The target is a MaoC-like domain-containing protein from Labrys.

Target sequence: MSAVMPPLVIGPIGPATVEAFARASGDTNPLHVSAAIARTIGLQAAPVHGMLLVAYLHEAVRRFLPEATVAGLSTRFMAPVPVGASVEISGRTVKRHEDGGPAVLRLFVKTGNGVLACMAEATLSRAMEDGS

Starting binder sequence: MSLVERIKEKAKGKTKEEVLEILKEFQKDYSFLPYEFPNNPNVLQILPEPETALIFKFKDGKAEVAVFPLTN

Predicted complex (target, then binder):
């Protein structure tokens, strides 16, 4: 198993995607769909929902380690991801189980120009069908 | 019936506590983690299958369930 997760690019995360997520989640806070409202709180553009970024983070882990079970995912949001941006999700294994399988991944969500939007840690169990 | 549809059908109209118990039963055979949104206890999200989010919104204490594709 590689220690380094290949970067995954997602996006552009456009207004249509964000509007669909707002409908699906019920998080219809106009902050996410109105640049004018985003500007009232000091943002240059409407931000993508944090829960959507969590979903993308989980999907990136699943693609990297399709046989692992994600037992936990913690996140820290450092900067907004503007609607219309692409993100690059990257990471690496920072701890392994005794059998050598990945136990903890450290993950990063970056927008253009390398701005760090989110840090995350994924905790992986070794019970899920791996080597069974 | 797909895993997504099986979960959706069982969870529709249920309380949050009932949904969490339903999810525990599926977790016996399937790998996914329930995510709660910190500032909205009335929304729960799981990723039961590749490229698919299943989102539970509890309105008046009862689940409305939506499927959200993560693909471009």
């Amino acid at each position: 198993m590689s220690a380094v997760m290949p970067p995954l690019v997602i996006g552009p995360i456009g207004p249509a995607t964000v509007e669909a997520f707002a409908r699906a989640s019920g998080d219809t806070n106009p902050l996410h769909v109105s640049a004018a409202i985003a500007r009232t709180i000091g943002l240059q553009a409407a931000p993508v929902h944090g829960m959507l970024l969590v979903a993308y983070l989980h999907e990136a882990v699943r693609r990297f380690l399709p046989e692992a079970t994600v037992a936990g995912l913690s996140t820290r949001f450092m900067a907004p991801v503007p609607v219309g941006a692409s993100v690059e999700i990257s990471g690496r294994t920072v701890k392994r189980h005794e059998d050598g399988g990945p136990a903890v991944l450290r993950l990063f969500v970056k927008t253009g120009n390398g701005v760090l939007a989110c840090m995350a840690e994924a905790t992986l169990s070794r019970a899920m069908e791996d080597g069974s | 019936m797909s895993l997504v549809e099986r979960i959706k059908e069982k969870a529709k109209g249920k309380t949050k506590e009932e949904v969490l118990e339903i999810l525990k039963e599926f977790q016996k055979d399937y790998s996914f983690l329930p995510y709660e949104f910190p500032n909205n206890p009335n929304v729960l999200q799981i990723l039961p299958e590749p490229e698919t989010a299943l989102i539970f919104k509890f309105k008046d204490g009862k689940a409305e369930v939506a499927v959200f594709p993560l693909t471009n």

All structures and binding outcomes here are computed predictions, and none has been measured.

## Round 1

Binder loop residue Glu51 forms a salt bridge with target Arg63 and a backbone hydrogen bond with the like-charged target Glu59. Is Glu51→Asp deleterious to binding?

Result: No, it is predicted to be neutral. The shorter acid keeps both interactions and the nearby like charge. The starting design remains the running best.

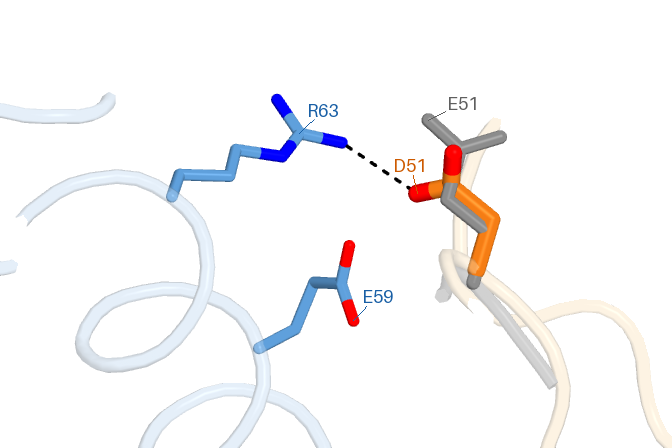
Glu51→Asp, with the old side chain gray, the new one orange, and target Glu59 and Arg63 blue. The close-ups each come from a single predicted structure, whose polar contacts are dashed; some don't hold up in repeat predictions, and the text doesn't count them.

## Round 2

Binder loop residue Pro48 grazes target Arg62, and Lys57, on the binder's second strand, rests against target Gly26. Will Pro48→Lys with Lys57→Met let the binder engage more strongly?

Result: No, far less strongly in the prediction. The binder cannot be placed reliably, and neither change can be blamed alone.

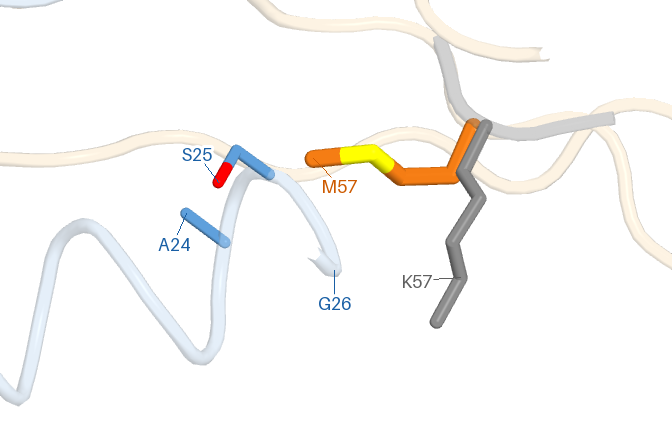
Lys57→Met, overlaid on the earlier pose, beside target Ala24, Ser25 and Gly26.

## Round 3

Binder loop residue Leu33 lies along target Val70, Ala71 and Gly72. Does the Leu33→Met variant bind less or more avidly than the running best?

Result: About equally avidly, as modelled. Methionine loses target Val70 but keeps the other contacts, while binder Lys57 gains target Ser25. One hydrophobic chain seems able to replace the other.

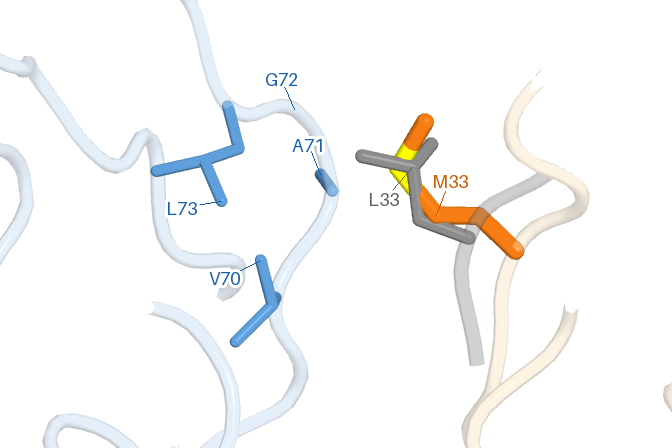
Leu33→Met beside target Val70, Ala71 and Gly72.

## Round 4

Binder loop residue Ser31 hydrogen-bonds to target Thr69 and touches target Met128. Is there any binding benefit from Ser31→Val?

Result: None; it is a predicted liability. Valine still touches target Thr69, but has no hydroxyl for the hydrogen bond and loses Met128, which probably explains the decline.

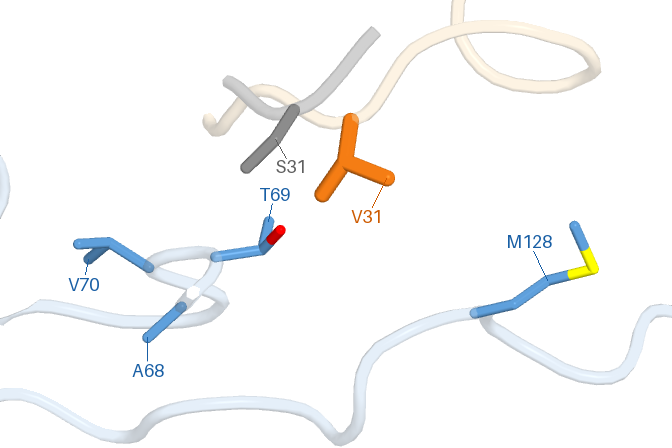
Ser31→Val near target Thr69 and Met128.

## Round 5

Binder loop residue Leu47 sits against target Ala55 and His58, with a backbone hydrogen bond to target Arg62. Is Leu47→Tyr deleterious?

Result: No, its computed effect is neutral. Tyrosine keeps the same partners, suggesting room for a ring but no reward. Binder Lys57 gains target Ser25, while binder Leu33 loses target Gly72.

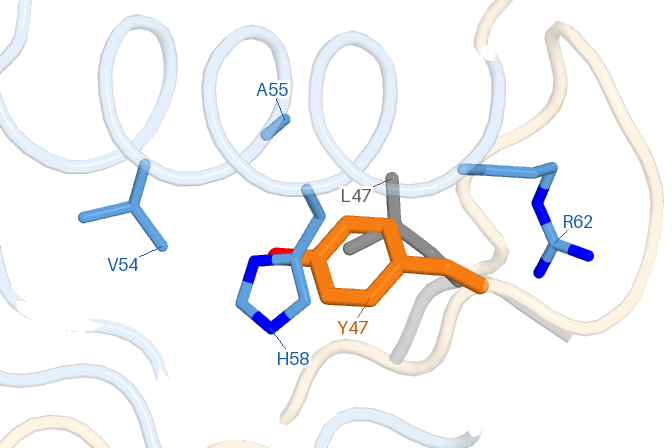
Leu47→Tyr with target Ala55, His58 and Arg62.

## Round 6

Binder loop residue Glu49 brushes target Arg62. Phe68, on the binder's third strand, nestles among target Ala20, Phe21, Ala24 and Leu52. Will Glu49→Asp with Phe68→His strengthen binding?

Result: No, predicted binding is far weaker, with no dependable pose. Putting polar histidine in a hydrophobic patch is the likelier cause, though the changes are not tested separately.

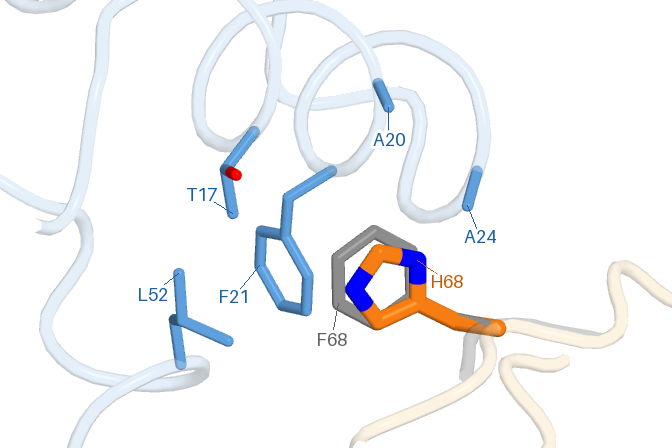
Phe68→His, overlaid on the earlier pose, among target Ala20, Phe21, Ala24 and Leu52.

## Round 7

Binder Glu51 pairs with target Arg63, while the binder's last residue, Asn72, has no lasting contact. Does the variant with Glu51→Gln and Asn72→His bind less or more avidly?

Result: About equally avidly, by prediction. Gln51 keeps the backbone bond to target Glu59 but sheds both the salt bridge and the like-charge pairing, effects that may cancel. His72 skims target Ile10 and Gly11, and binder Glu49 gains a backbone hydrogen bond to target Arg62.

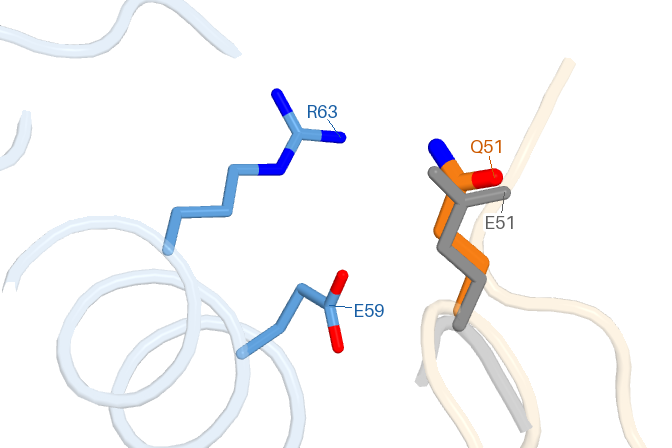
Glu51→Gln beside target Glu59 and Arg63.

## Round 8

Ile55, on the binder's second strand, presses against target helix residues Phe21, Ala24 and Ser25. Does Ile55→Lys bring any benefit?

Result: None; it is a large predicted liability, leaving the binder's placement uncertain. Burying a charge against this mostly nonpolar surface is probably costly.

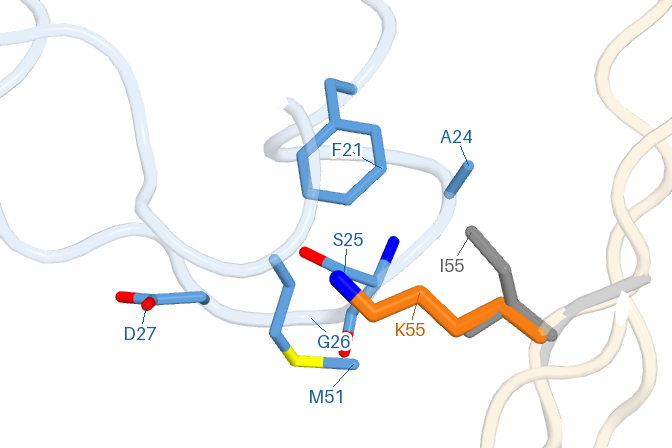
Ile55→Lys, overlaid on the earlier pose, near target Phe21, Ala24 and Ser25.

## Round 9

Binder loop residue Leu70 leans on target helix residues Ala55, Tyr56 and Glu59. Is Leu70→Gln deleterious?

Result: Yes, severely so in the prediction, and no reliable complex emerges. An amide favors water and likely cannot replace leucine's hydrophobic packing.

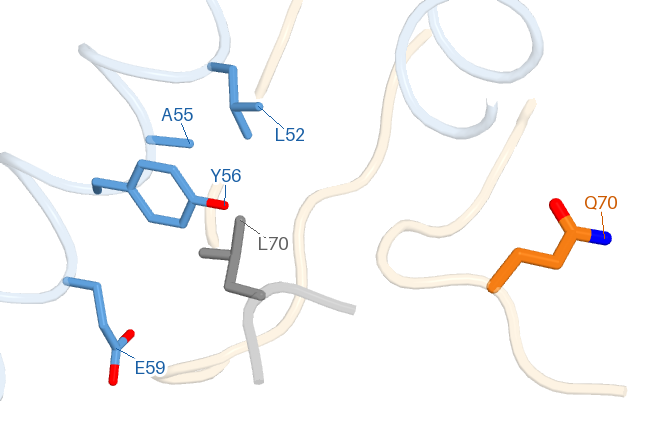
Leu70→Gln, overlaid on the earlier pose, with target Ala55, Tyr56 and Glu59.

## Round 10

Gln45, on the binder's first strand, only grazes target Phe21, Met51, Val54 and Ala55, and binder Asn72 has no steady partner. Will Gln45→Arg with Asn72→Gln let the binder engage more strongly?

Result: Yes, far more strongly, as modelled, and this variant replaces the starting design as the running best. Arg45 rests on target Ala55 and hydrogen-bonds to target His58, while Gln72 just reaches target Pro12.

Binder Leu33, Tyr35 and Phe37 gain target Thr69, Met51 and Phe21, respectively. Leu33 and Tyr35 lose target Gly72 and Leu73, and binder Ser31 loses its hydrogen bond. Arginine's long reach and hydrogen-bonding tip plausibly help, but the credit belongs to the pair.

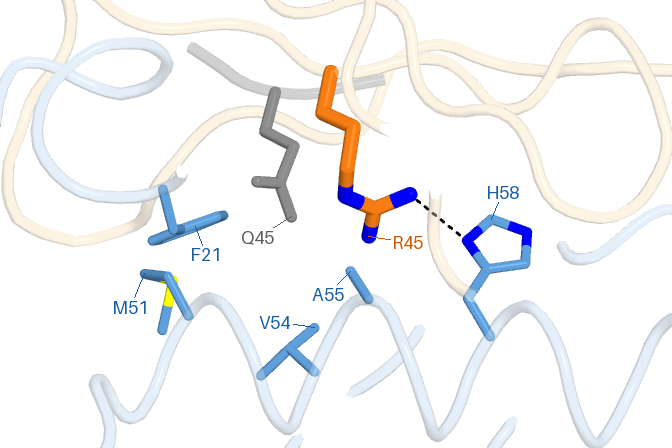
Gln45→Arg among target Phe21, Met51, Val54, Ala55 and His58.

## Round 11

Binder Phe68 now contacts target Ala20, Phe21 and Leu52. Does the Phe68→Trp variant bind less or more avidly than the running best?

Result: Far less avidly, by prediction, with no trustworthy pose. Tryptophan is also aromatic, but its double ring may be too bulky here.

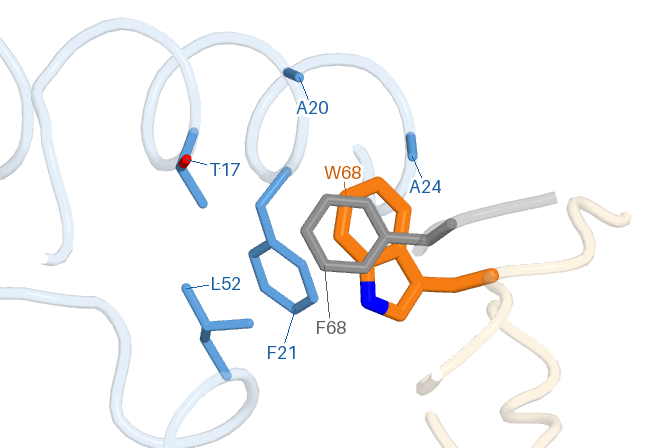
Phe68→Trp with target Ala20, Phe21 and Leu52.

## Round 12

Binder loop residue Pro38 lies against target Met51. Is there any benefit from Pro38→Asn?

Result: None; it is a major computed liability, and the binding arrangement becomes uncertain. Proline may supply both a nonpolar contact and a loop stiffness that asparagine lacks.

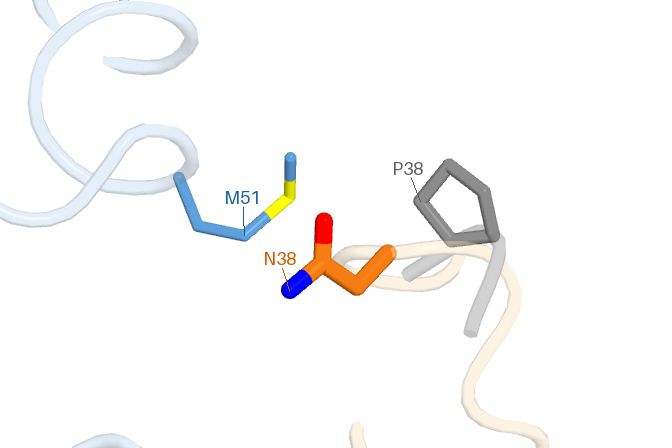
Pro38→Asn, overlaid on the earlier pose, beside target Met51.

## Round 13

Binder Lys57 now touches target Ala24 and Ser25 and hydrogen-bonds to the backbone of target Arg23. Is Lys57→Arg deleterious?

Result: No, it is predicted to be advantageous and joins the running best. Arg57 gives up that bond but spans target Ala24, Ser25 and Gly26, and binder Glu51's charge no longer lies close to target Glu59. Arginine's broad, positive tip may suit the end of this target helix.

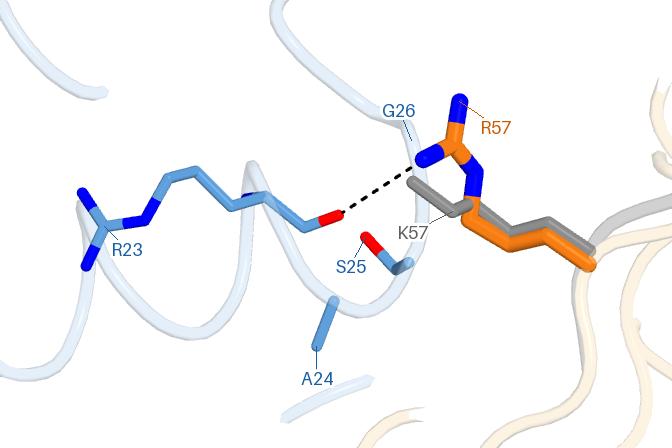
Lys57→Arg beside target Arg23, Ala24, Ser25 and Gly26.

## Round 14

Binder Arg57 covers target Ala24, Ser25 and Gly26. Will Arg57→Tyr make the binder engage more strongly?

Result: No, far less strongly, as computed, and no convincing pose is found. A rigid, neutral ring probably fits this helix end less well than a flexible, positive chain.

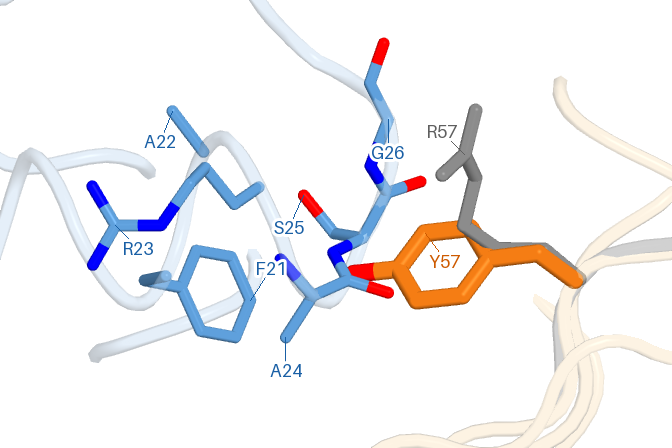
Arg57→Tyr, overlaid on the earlier pose, near target Ala24, Ser25 and Gly26.

## Round 15

Binder Glu51 still has its backbone bond to target Glu59 and its salt bridge to target Arg63. Does the Glu51→Leu variant bind less or more avidly?

Result: About equally avidly in the prediction, so it is not kept. Leucine retains the backbone bond and trades the salt bridge for packing against target Glu59, with some reshuffling elsewhere. The salt bridge again looks dispensable.

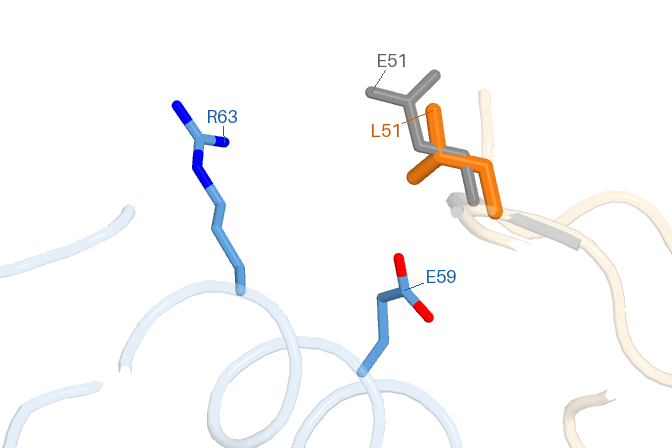
Glu51→Leu with target Glu59 and Arg63.

## Round 16

Binder Ile55 fits against target Phe21 and Ala24. Does Ile55→Ser offer any benefit?

Result: None; predicted binding suffers greatly, with no reliable placement. Small, polar serine likely leaves the patch poorly covered. Together with the lysine result, this suggests a need for hydrophobic bulk.

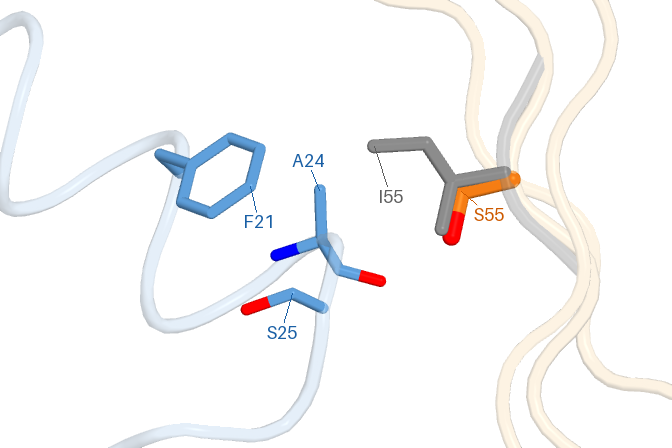
Ile55→Ser, overlaid on the earlier pose, beside target Phe21, Ala24 and Ser25.

## Round 17

Binder Leu33 touches target Thr69 and Ala71, and binder Arg57 lies along target Ala24 to Gly26. Is Leu33→Phe with Arg57→Met deleterious?

Result: Yes, highly deleterious as modelled, and the pose is unresolved. Both variants carrying Met57 fare badly, hinting that positive charge matters there, but each includes another change.

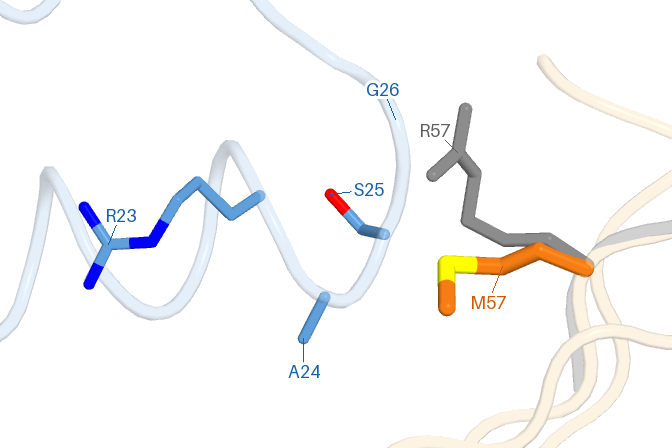
Arg57→Met, overlaid on the earlier pose, with target Ala24, Ser25 and Gly26.

## Round 18

Binder Phe68 sits among target Ala20, Phe21 and Leu52. Will Phe68→Tyr strengthen binding?

Result: No, computed binding is far weaker. Tyrosine keeps those partners, adds target Ala24 and hydrogen-bonds to the backbone of target Thr17, so its own contacts do not explain the drop. Burying the hydroxyl may be costly, and binder Leu33, Arg45 and Arg57 each lose some packing.

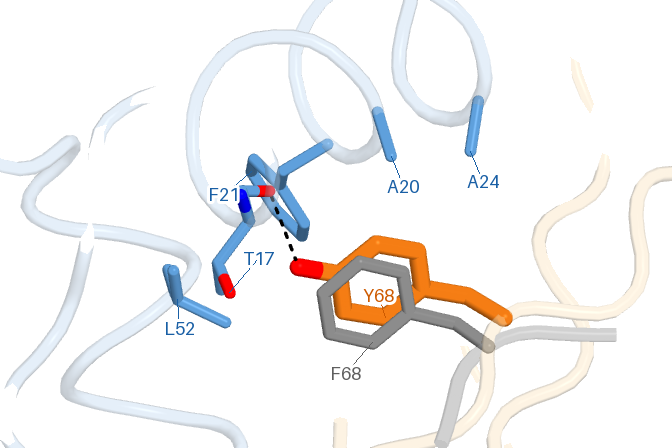
Phe68→Tyr among target Thr17, Ala20, Phe21, Ala24 and Leu52.

## Round 19

Binder Glu51 bonds to target Glu59 and Arg63. With Arg45, Arg57 and Gln72 now in the binder, does the Glu51→Asp variant bind less or more avidly?

Result: More avidly, by prediction, and the change is kept. Asp51 only brushes those target residues, but binder Thr71 gains packing against target Tyr56 and a backbone hydrogen bond to target Glu59. Binder Phe68 gains target Ala24 as Arg57 loses it, and binder Phe37 loses target Phe21. The shorter acid may let the binder's tail settle closer. Since the same change is neutral in round 1, its value appears to depend on the rest of the design.

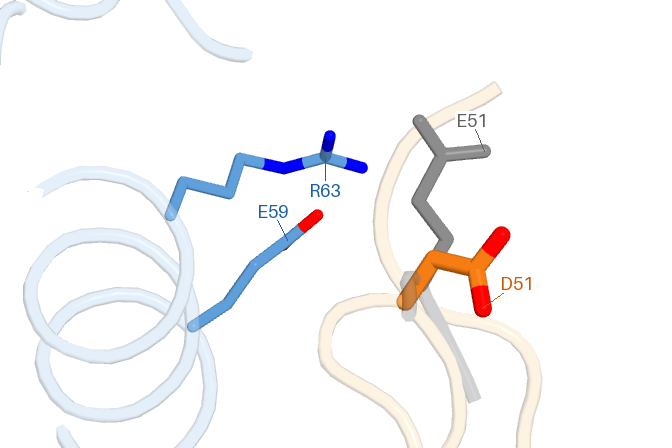
Glu51→Asp beside target Glu59 and Arg63.

## What the target wants

The best design overall carries Gln45→Arg, Glu51→Asp, Lys57→Arg and Asn72→Gln. It is predicted to bind far better than the start, with a confidently modelled interface.

Final sequence: MSLVERIKEKAKGKTKEEVLEILKEFQKDYSFLPYEFPNNPNVLRILPEPDTALIFRFKDGKAEVAVFPLTQ

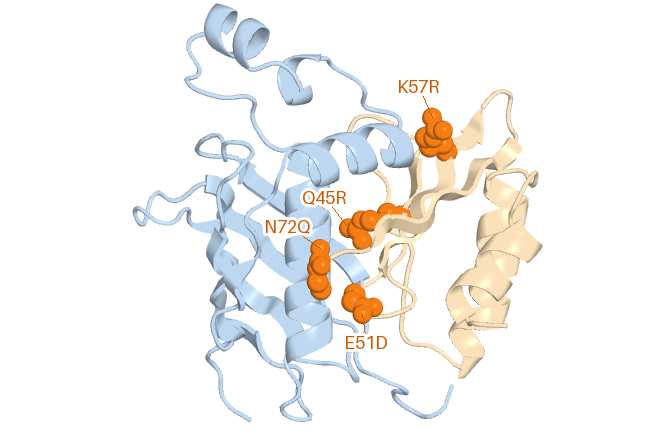
The final complex, with the target pale blue, the binder pale orange and the changed side chains as orange spheres.

The predictions favor hydrophobic side chains against the target's helices: binder Ile55 and Phe68 over target Phe21 and Ala24, binder Leu70 over target Ala55 and Tyr56, and binder Pro38 on target Met51. Around these, they favor binder Arg57 near target Gly26 and binder Arg45, introduced only alongside Gln72, bonding to target His58. Binder positions 33, 47 and 51 tolerate some variety, with aspartate preferred at 51 once the other changes are present.

The predictions disfavor polar replacements at binder positions 38, 55 and 70, tyrosine at 57 and, in the starting design, valine at 31. At binder position 68 they favor keeping phenylalanine, since even tyrosine and tryptophan fare far worse.